# Side chains at the interface between a minibinder and Urm1

The surface that this binder covered on the ubiquitin-related modifier 1 (Urm1) homolog from Obtectomera centered on a hydrophobic patch of beta strands. Around the patch lay an acidic stretch leading into a short helix, a glycine-rich loop and the C-terminal tail.

Target sequence: MAGPLNLHLHFGGGAELLFDKIKKREIELPALKKYLPDSSNDKWTIRELLLWIKDNLLREREELFLQGDSVRPGILVLINDADWELYGELEYELQNNDTIMFISTLHGG

The binder was a helical miniprotein of 84 residues that faced the target mainly with its second and third helices.

Starting binder sequence: NKFTKEELRNMSPQEKMEWLLYKLMKMIYQVERELEEAGGKDPELRRILEELMEYYYEVMRDYERKFGVSFEDIYRRVMRKFRQ

Structure prediction before any mutation:
């Protein structure tokens, strides 16, 4: 039986400044995804996680973290210590107890 | 520097760490450039650089431990494989 999804979110390289200087958070995503009009199979993707982060954790200067439906260019996204590019980026289906790390430079390029 | 989905799927655990190291190197160089443009005195950029370097060396140590390859050889492998 699938339950809520537990994730570890890590913010580094200055990204934590956008999140009250908290570098490590544990979050619980509900089984019911209210942030997507057209979700299938109750699986959360990183695209959906970014919307959740925007609505629940991001305090200010959204443009330094997000661009369009993705992270700002120059932000490195890691899934369990591996570059998200290796796992499908926004379309990666989150697994329980995944660690998702966002490494940013606030002055980004 | 982008890889096809098939190439990404076929990366070994060692190659995945090398790819991460390459990405961190590029980010460090960008921050170093920004710090130089700020006159070397921006404390926030210095803190960010220190954090990135710490993580970079953490990954390097994990690579060395897992695969028995020295830091110098890791650097050479990464640059040979992914430069340009």
């Amino acid at each position: 039986m699938a339950g809520p999804l537990n994730l570890h979110l890590h913010f580094g390289g200055g990204a934590e400044l956008l999140f009250d200087k908290i570098k490590k958070r544990e979050i619980e995503l509900p089984a019911l995804k209210k942030y997507l009009p057209d979700s299938s199979n109750d699986k959360w993707t990183i695209r959906e996680l970014l919307l959740w982060i925007k609505d629940n954790l991001l305090r200010e200067r959204e443009e330094l973290f997000l661009q369009g439906d993705s992270v700002r260019p120059g932000i490195l996204v890691l899934i369990n210590d591996a570059d998200w590019e290796l796992y499908g980026e926004l379309e990666y289906e989150l697994q329980n107890n995944d660690t998702i790390m966002f490494i940013s430079t606030l002055h980004g390029g | 520097n982008k890889f096809t989905k098939e190439e990404l799927r076929n990366m070994s655990p060692q190659e995945k760490m090398e790819w991460l190291l390459y990405k961190l190197m590029k980010m460090i160089y960008q921050v170093e450039r920004e710090l130089e443009e700020a006159g070397g005195k921006d404390p926030e950029l210095r803190r960010i650089l220190e954090e990135l370097m710490e993580y970079y060396y953490e990954v390097m140590r994990d690579y060395e431990r897992k695969f028995g390859v020295s830091f110098e050889d890791i650097y050479r492998r990464v640059m040979r494989k992914f430069r340009q």

All structures and changes in binding described here came from a model that predicted each complex and rated its interface, so none was measured. Each mutant was made from the running best and compared with it. Mutations always refer to the binder, and target residues are identified as such.

## 1. Tyr55Ile

Tyr55, in helix 3, rested against target Leu78 and Ile103 and formed a hydrogen bond with target Asp81. Replacing it with isoleucine gave a predicted loss. Of these partners, the new residue reached only Ile103. Tyrosine probably suited the site because its ring covered hydrophobic surface while its hydroxyl met the polar rim.

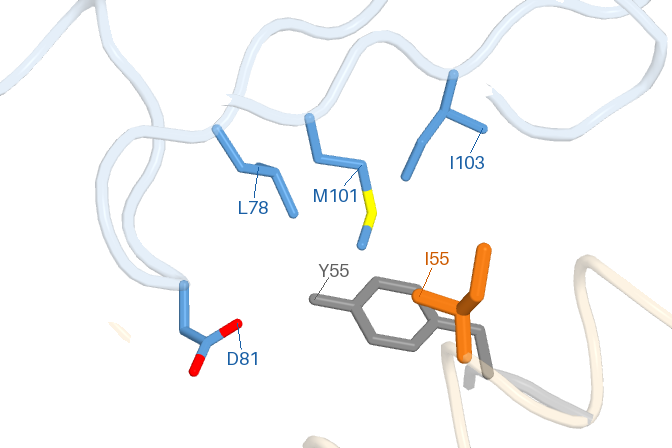
Tyr55Ile beside target Leu78, Asp81 and Ile103, with the old side chain in gray, the new one in orange and target residues in blue. Here and below, any dashes link polar atoms that lie close in one sampled model; the discussion ignores those that don't recur across predictions.

## 2. Glu34Asp

Glu34, in helix 2, lay against His107 in the target's tail. Shortening it to aspartate was favored by the calculation, and this mutant became the running best. Asp34 kept the negative charge but made no consistent contact with the target in this model, so the contacts did not explain the gain.

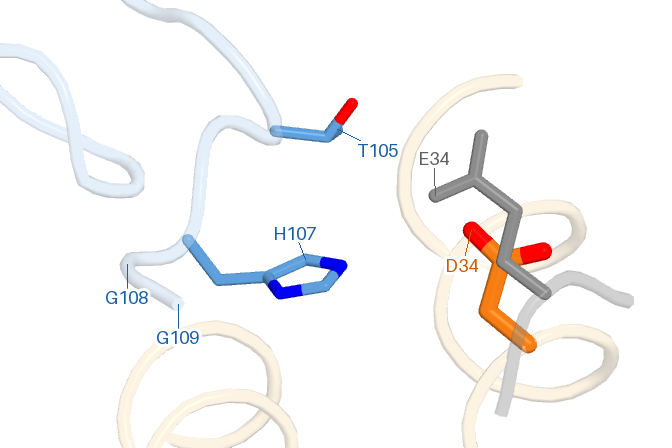
Glu34Asp near target Thr105, His107, Gly108 and Gly109.

## 3. Glu44Ile

Glu44, in helix 3, only grazed target Leu17, His107 and Gly109. Isoleucine here was predicted to be strongly deleterious. It found no lasting partner, and farther away binder Lys23 lost contact with target Leu76. A hydrophobic, beta-branched residue may have suited this peripheral helical position poorly and shifted the way the binder sat.

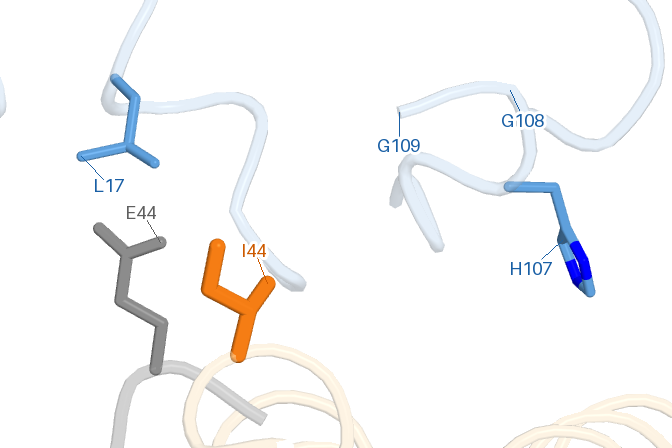
Glu44Ile with target Leu17 and tail residues His107 to Gly109.

## 4. Glu51Ser

Glu51, in helix 3, touched target Gly12 and hydrogen-bonded to the backbone of target Gly13. It also formed a salt bridge with target Lys23, while lying near the like charge of target Glu16. The change to serine brought a large predicted loss.

Ser51 preserved only the backbone hydrogen bond. Elsewhere, binder Ile48 left target Thr105, and binder Lys5 gained a salt bridge to target Glu89. The carboxylate's pairing with target Lys23 was probably worth more than any relief from repulsion.

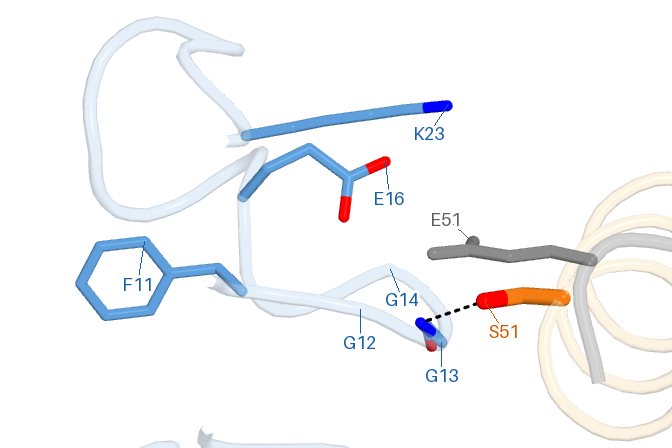
Glu51Ser beside target Gly12, Gly13, Glu16 and Lys23.

## 5. Leu52Ile

Leu52, in helix 3, made only marginal contact with target Ile103 and Thr105. Its isomer isoleucine produced a predicted gain and joined Asp34 in the running best. Ile52 fitted against target Gly13 and Ile103. Moving the branch closer to the backbone apparently placed hydrophobic bulk where this surface could use it.

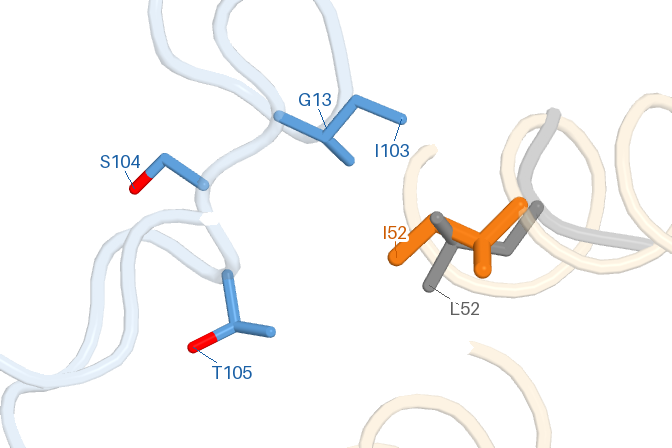
Leu52Ile with target Gly13, Ile103 and Thr105.

## 6. Arg46Ile

Arg46 belonged to helix 3 but had no regular partner on the target. The mutation to isoleucine was predicted to be neutral and was not kept. Ile46 also stayed clear of the target, which probably explained why so large a change in chemistry mattered so little.

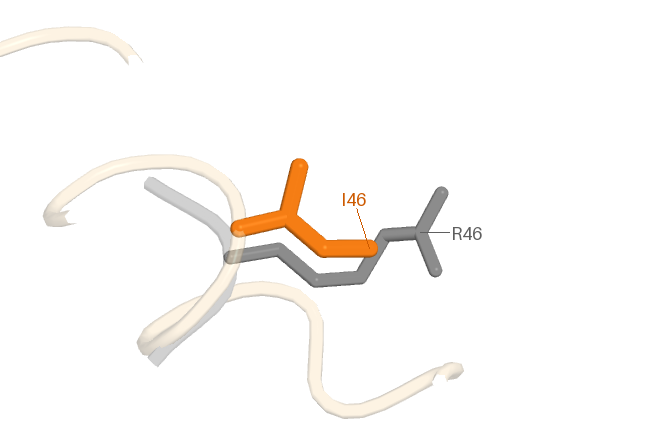
Arg46Ile, with no target residue close enough to be drawn.

## 7. Leu24Pro

Leu24, within helix 2, lightly brushed target Leu76 and Ile103. Proline was strongly disfavored by the calculation, and the binder could no longer be placed reliably on the target. Proline lacks the amide hydrogen needed for helical hydrogen bonding, so it probably distorted a helix that supplied much of the interface.

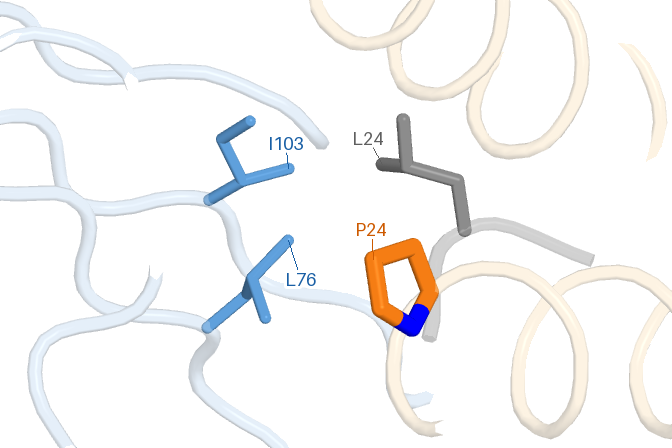
Leu24Pro opposite target Leu76 and Ile103.

## 8. Asp34Asn

In the model of the running best, which now carried Ile52, Asp34 touched target His107 and formed a hydrogen bond with it. Asparagine left predicted binding about the same, and aspartate stayed. Asn34 made no persistent contact, suggesting that neither the charge nor the link to the histidine contributed much.

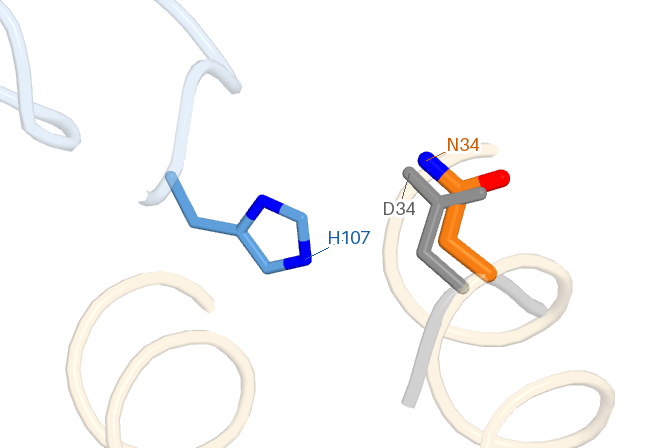
Asp34Asn near target His107.

## 9. Glu44Asp

Glu44 had only a glancing contact with target Leu17 in the running best. Aspartate was neither favored nor disfavored by the calculation and was not adopted. Even so, Asp44 met target His107 and hydrogen-bonded to the backbone of target Gly108, while binder Ile48 also reached the histidine. Such contacts may have offered little because holding a flexible tail in place carries a cost.

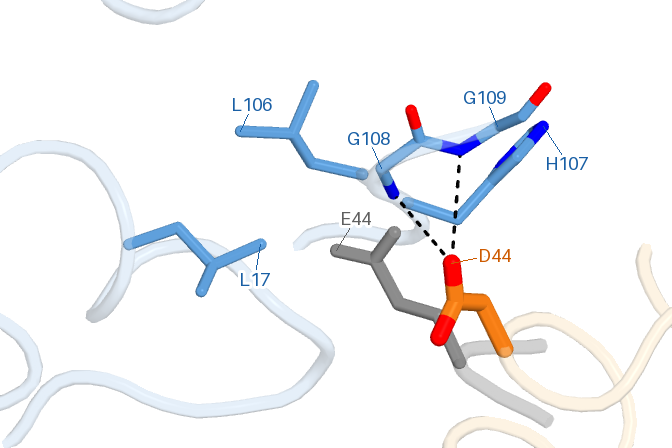
Glu44Asp with target Leu17, His107 and Gly108.

## 10. Glu44Gln

This mutation replaced Glu44, at the fringe of target Leu17, with an amide of similar size. The result was predicted to be neutral, leaving the running best unchanged. Gln44 kept the faint contact, while binder Arg47 lost its salt bridge to target Glu16 and moved away from target Lys23. An uncharged polar residue thus seemed adequate at position 44.

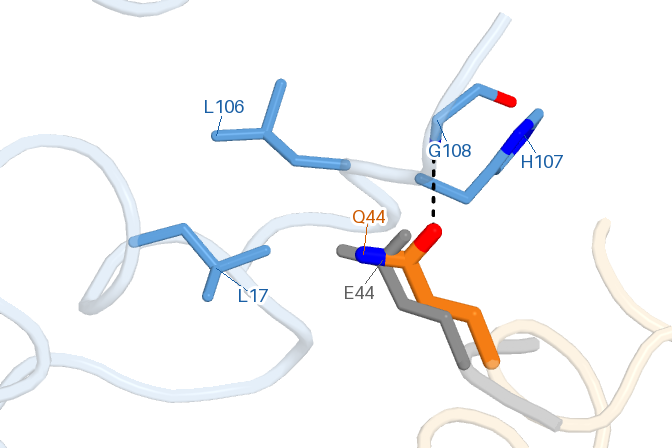
Glu44Gln with target Leu17, Leu106 and His107.

## 11. Glu44Lys and Leu45Arg

Two neighbors in helix 3 became basic: Glu44, which skimmed target Leu17, and Leu45, which had no stable contact in the running best. The pair gave a predicted loss. Lys44 did not engage the target, Arg45 hydrogen-bonded to the backbone of target His107, and binder Arg47 parted from target Glu16. Crowded positive charges may have disturbed this part of the helix, but the two mutations could not be judged separately.

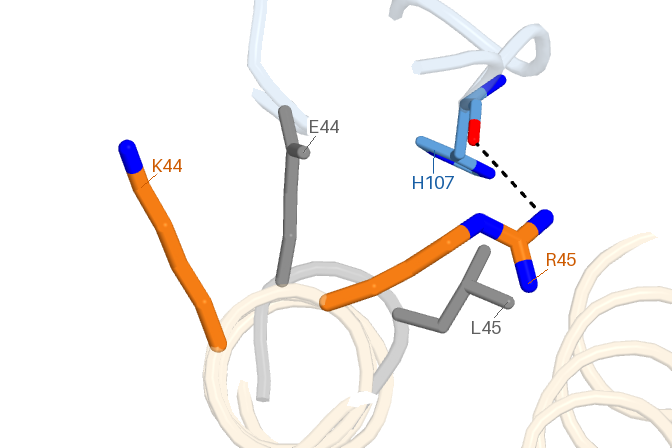
Glu44Lys and Leu45Arg near target His107, with the old binder laid onto the new pose.

## 12. Lys23Met

Binder Lys23, in helix 2, lay across target Leu76 and formed salt bridges with target Asp83 and Glu85. Methionine caused a large predicted loss. It retained the hydrophobic contact but could not pair with the acids, and new contacts from binder Glu44 to target His107 and Gly108 did not compensate. The acidic patch appeared to need a positive partner.

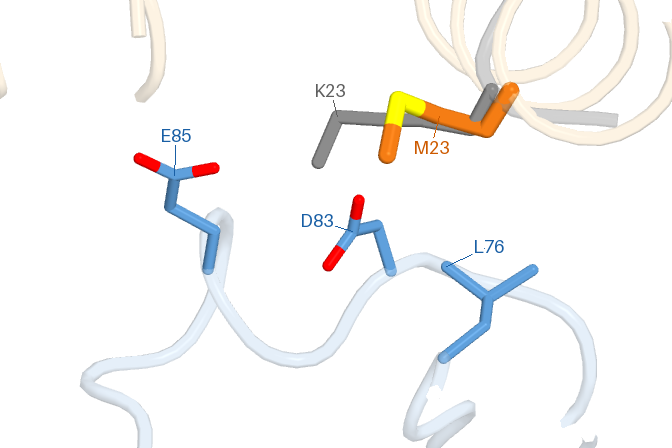
Binder Lys23Met facing target Leu76, Asp83 and Glu85.

## 13. Glu44Leu and Ile48Gln

In helix 3, Glu44 just reached target Leu17, while Ile48 covered target Gly13 and Gly14. Changing them to leucine and glutamine, respectively, was disfavored by the calculation.

Leu44 only brushed target Leu17 and Leu106. Gln48 hydrogen-bonded to the backbone of target Gly13 and also touched target Thr105 and Leu106, while binder Glu51 slipped off target Gly12. The cost could have come from exposing a leucine, partly burying an amide, or both.

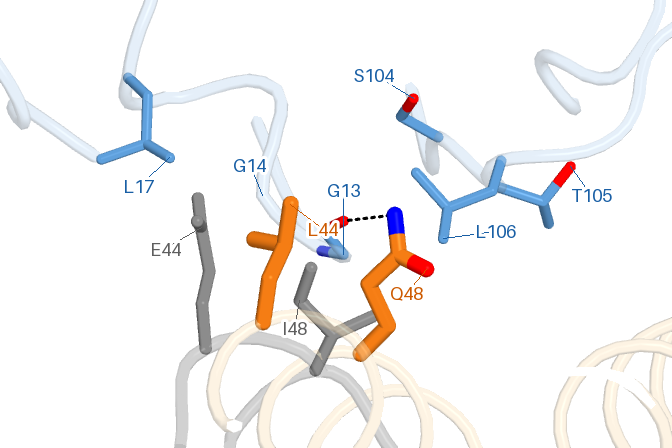
Glu44Leu and Ile48Gln with target Gly13, Gly14, Leu17, Thr105 and Leu106.

## 14. Arg47Glu

Arg47, in helix 3, formed a salt bridge with target Glu16 but also sat near the positive charge of target Lys23. Reversing its charge made no appreciable difference to predicted binding, and arginine was retained. Glu47 had no sustained contact with the target. An attraction and a repulsion disappeared together and may have roughly canceled.

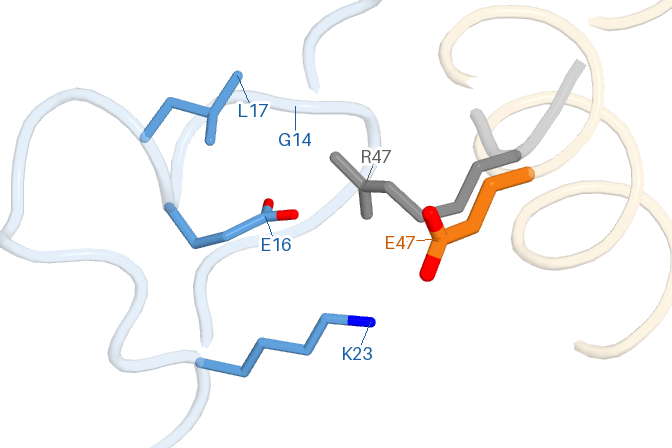
Arg47Glu near target Glu16 and Lys23.

## 15. Lys23Arg

Binder Lys23, which spanned target Leu76 and paired with target Asp83 and Glu85, was exchanged for arginine. This was predicted to be strongly deleterious. Arg23 kept all the same partners, so the contacts gave no explanation. Taken with the methionine mutant, the result suggested that the site depended on the shape of lysine as well as its charge.

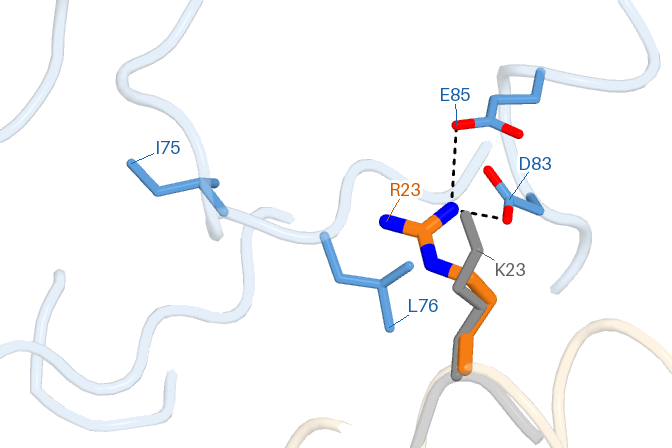
Binder Lys23Arg with target Ile75, Leu76, Asp83 and Glu85.

## 16. Arg47Ser and Ile52Met

Before this double mutation, Arg47 paired with target Glu16 near target Lys23, and Ile52 nestled against target Gly13 and Ile103. A large predicted loss followed. Ser47 had no firm contact, and Met52 gave up the partners of isoleucine for a slight touch on target Thr105. Since Arg47Glu had been tolerated, poorer packing at position 52 was a plausible cause, although neither mutation was tested alone.

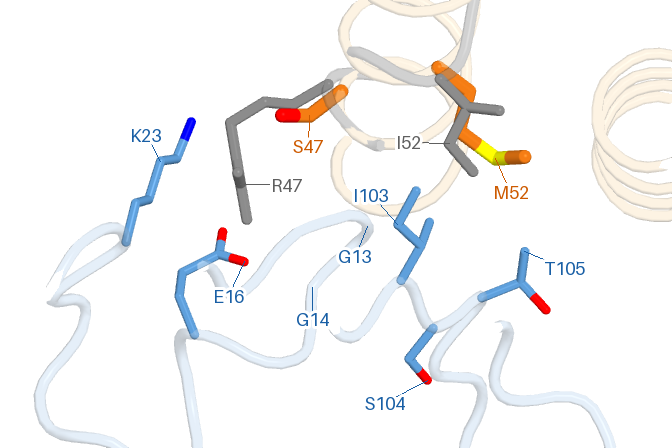
Arg47Ser and Ile52Met with target Gly13, Glu16, Lys23, Ile103 and Thr105.

## 17. Met11Phe and Glu51Asp

Met11, in the loop after helix 1, scarcely reached target Leu86. Glu51 contacted target Gly12, the backbone of target Gly13 and target Lys23, with target Glu16 nearby. Together the mutations were predicted to be beneficial, and both entered the running best.

Binder Phe11 settled against target Leu86. Asp51 lost the Gly12 contact but kept the hydrogen bond and, unlike serine, the salt bridge. Binder Glu44 also gained contact with target His107, binder Arg47 moved away from target Lys23, and binder Ile48 left target Gly14. The aromatic ring, the shorter acid or both might have improved the fit.

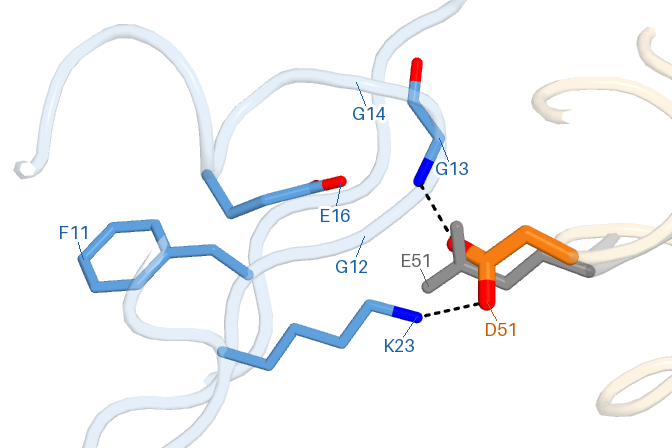
Glu51Asp beside target Gly12, Gly13, Glu16 and Lys23.

## 18. Asp34Glu and Met79Arg

Neither Asp34 nor Met79, in helix 4, consistently touched the target in the running best. Restoring glutamate at position 34 while placing arginine at 79 was predicted to be neutral, and the pair was not kept. Glu34 grazed target His107, Arg79 stayed out of the interface, and binder Leu24 lost contact with target Leu76. The earlier advantage of aspartate may have depended on the surrounding sequence, or Arg79 may have offset its removal.

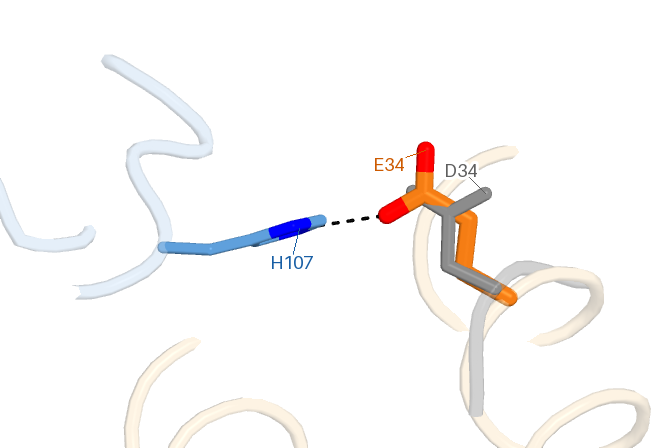
Asp34Glu near target His107.

## 19. Leu24Lys

Leu24, in helix 2, sat against target Leu76 in the running best. Lysine in its place was strongly disfavored by the calculation, which yielded no trustworthy arrangement of the complex. Unlike proline, lysine fits readily into helices, so the likelier problem was a charge directed at the target's hydrophobic patch.

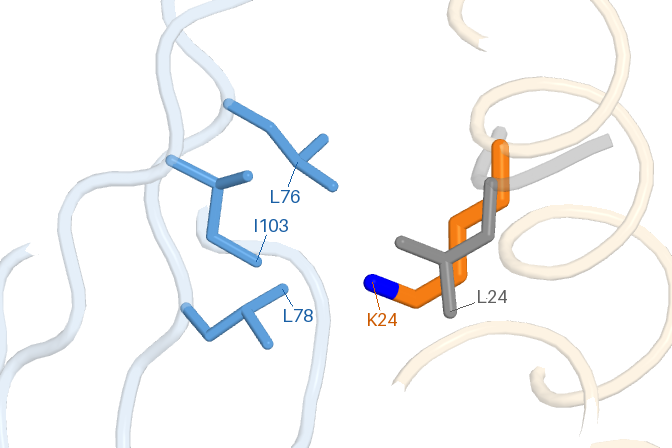
Leu24Lys opposite target Leu76, Leu78 and Ile103.

## The best design and what the target favored

The best design carried Met11Phe, Glu34Asp, Glu51Asp and Leu52Ile. It showed a large predicted gain over the starting binder, and its interface was modelled with confidence.

Final binder sequence: NKFTKEELRNFSPQEKMEWLLYKLMKMIYQVERDLEEAGGKDPELRRILEDIMEYYYEVMRDYERKFGVSFEDIYRRVMRKFRQ

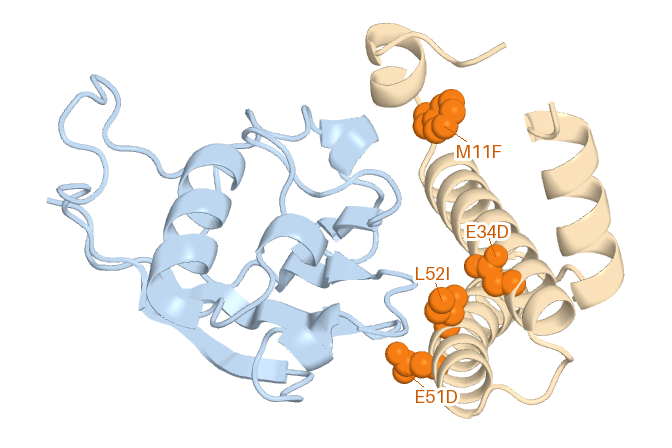
The whole final complex, with the target in pale blue, the binder in pale orange and the side chains that differ from the start as orange spheres.

The predictions favored hydrophobic side chains on intact helices over target Leu76, Leu78, Met101 and Ile103. Among the residues tried, this meant leucine at binder position 24, isoleucine at 52 and tyrosine at 55, which also hydrogen-bonded to target Asp81. Binder Leu20 and Met27 shared this patch, and binder Leu8, Lys16 and Trp19 gathered around target Leu86, although none of these was varied. Binder Phe11 and Ile48 added nonpolar contact but were tested only in double mutants.

At the edges of the patch, the calculation favored lysine specifically at binder position 23, facing target Asp83 and Glu85, and an acid at 51 that could reach target Lys23 and the backbone of target Gly13. Binder positions 34, 44 and 47 accepted some other polar residues, and extra contacts with the target's tail brought no dependable predicted benefit.

The predictions argued against proline or lysine at binder position 24, methionine or arginine at 23, serine at 51, and isoleucine at 44 or 55. They also disfavored the double mutants that made positions 44 and 45 basic, put glutamine at 48 or put methionine at 52.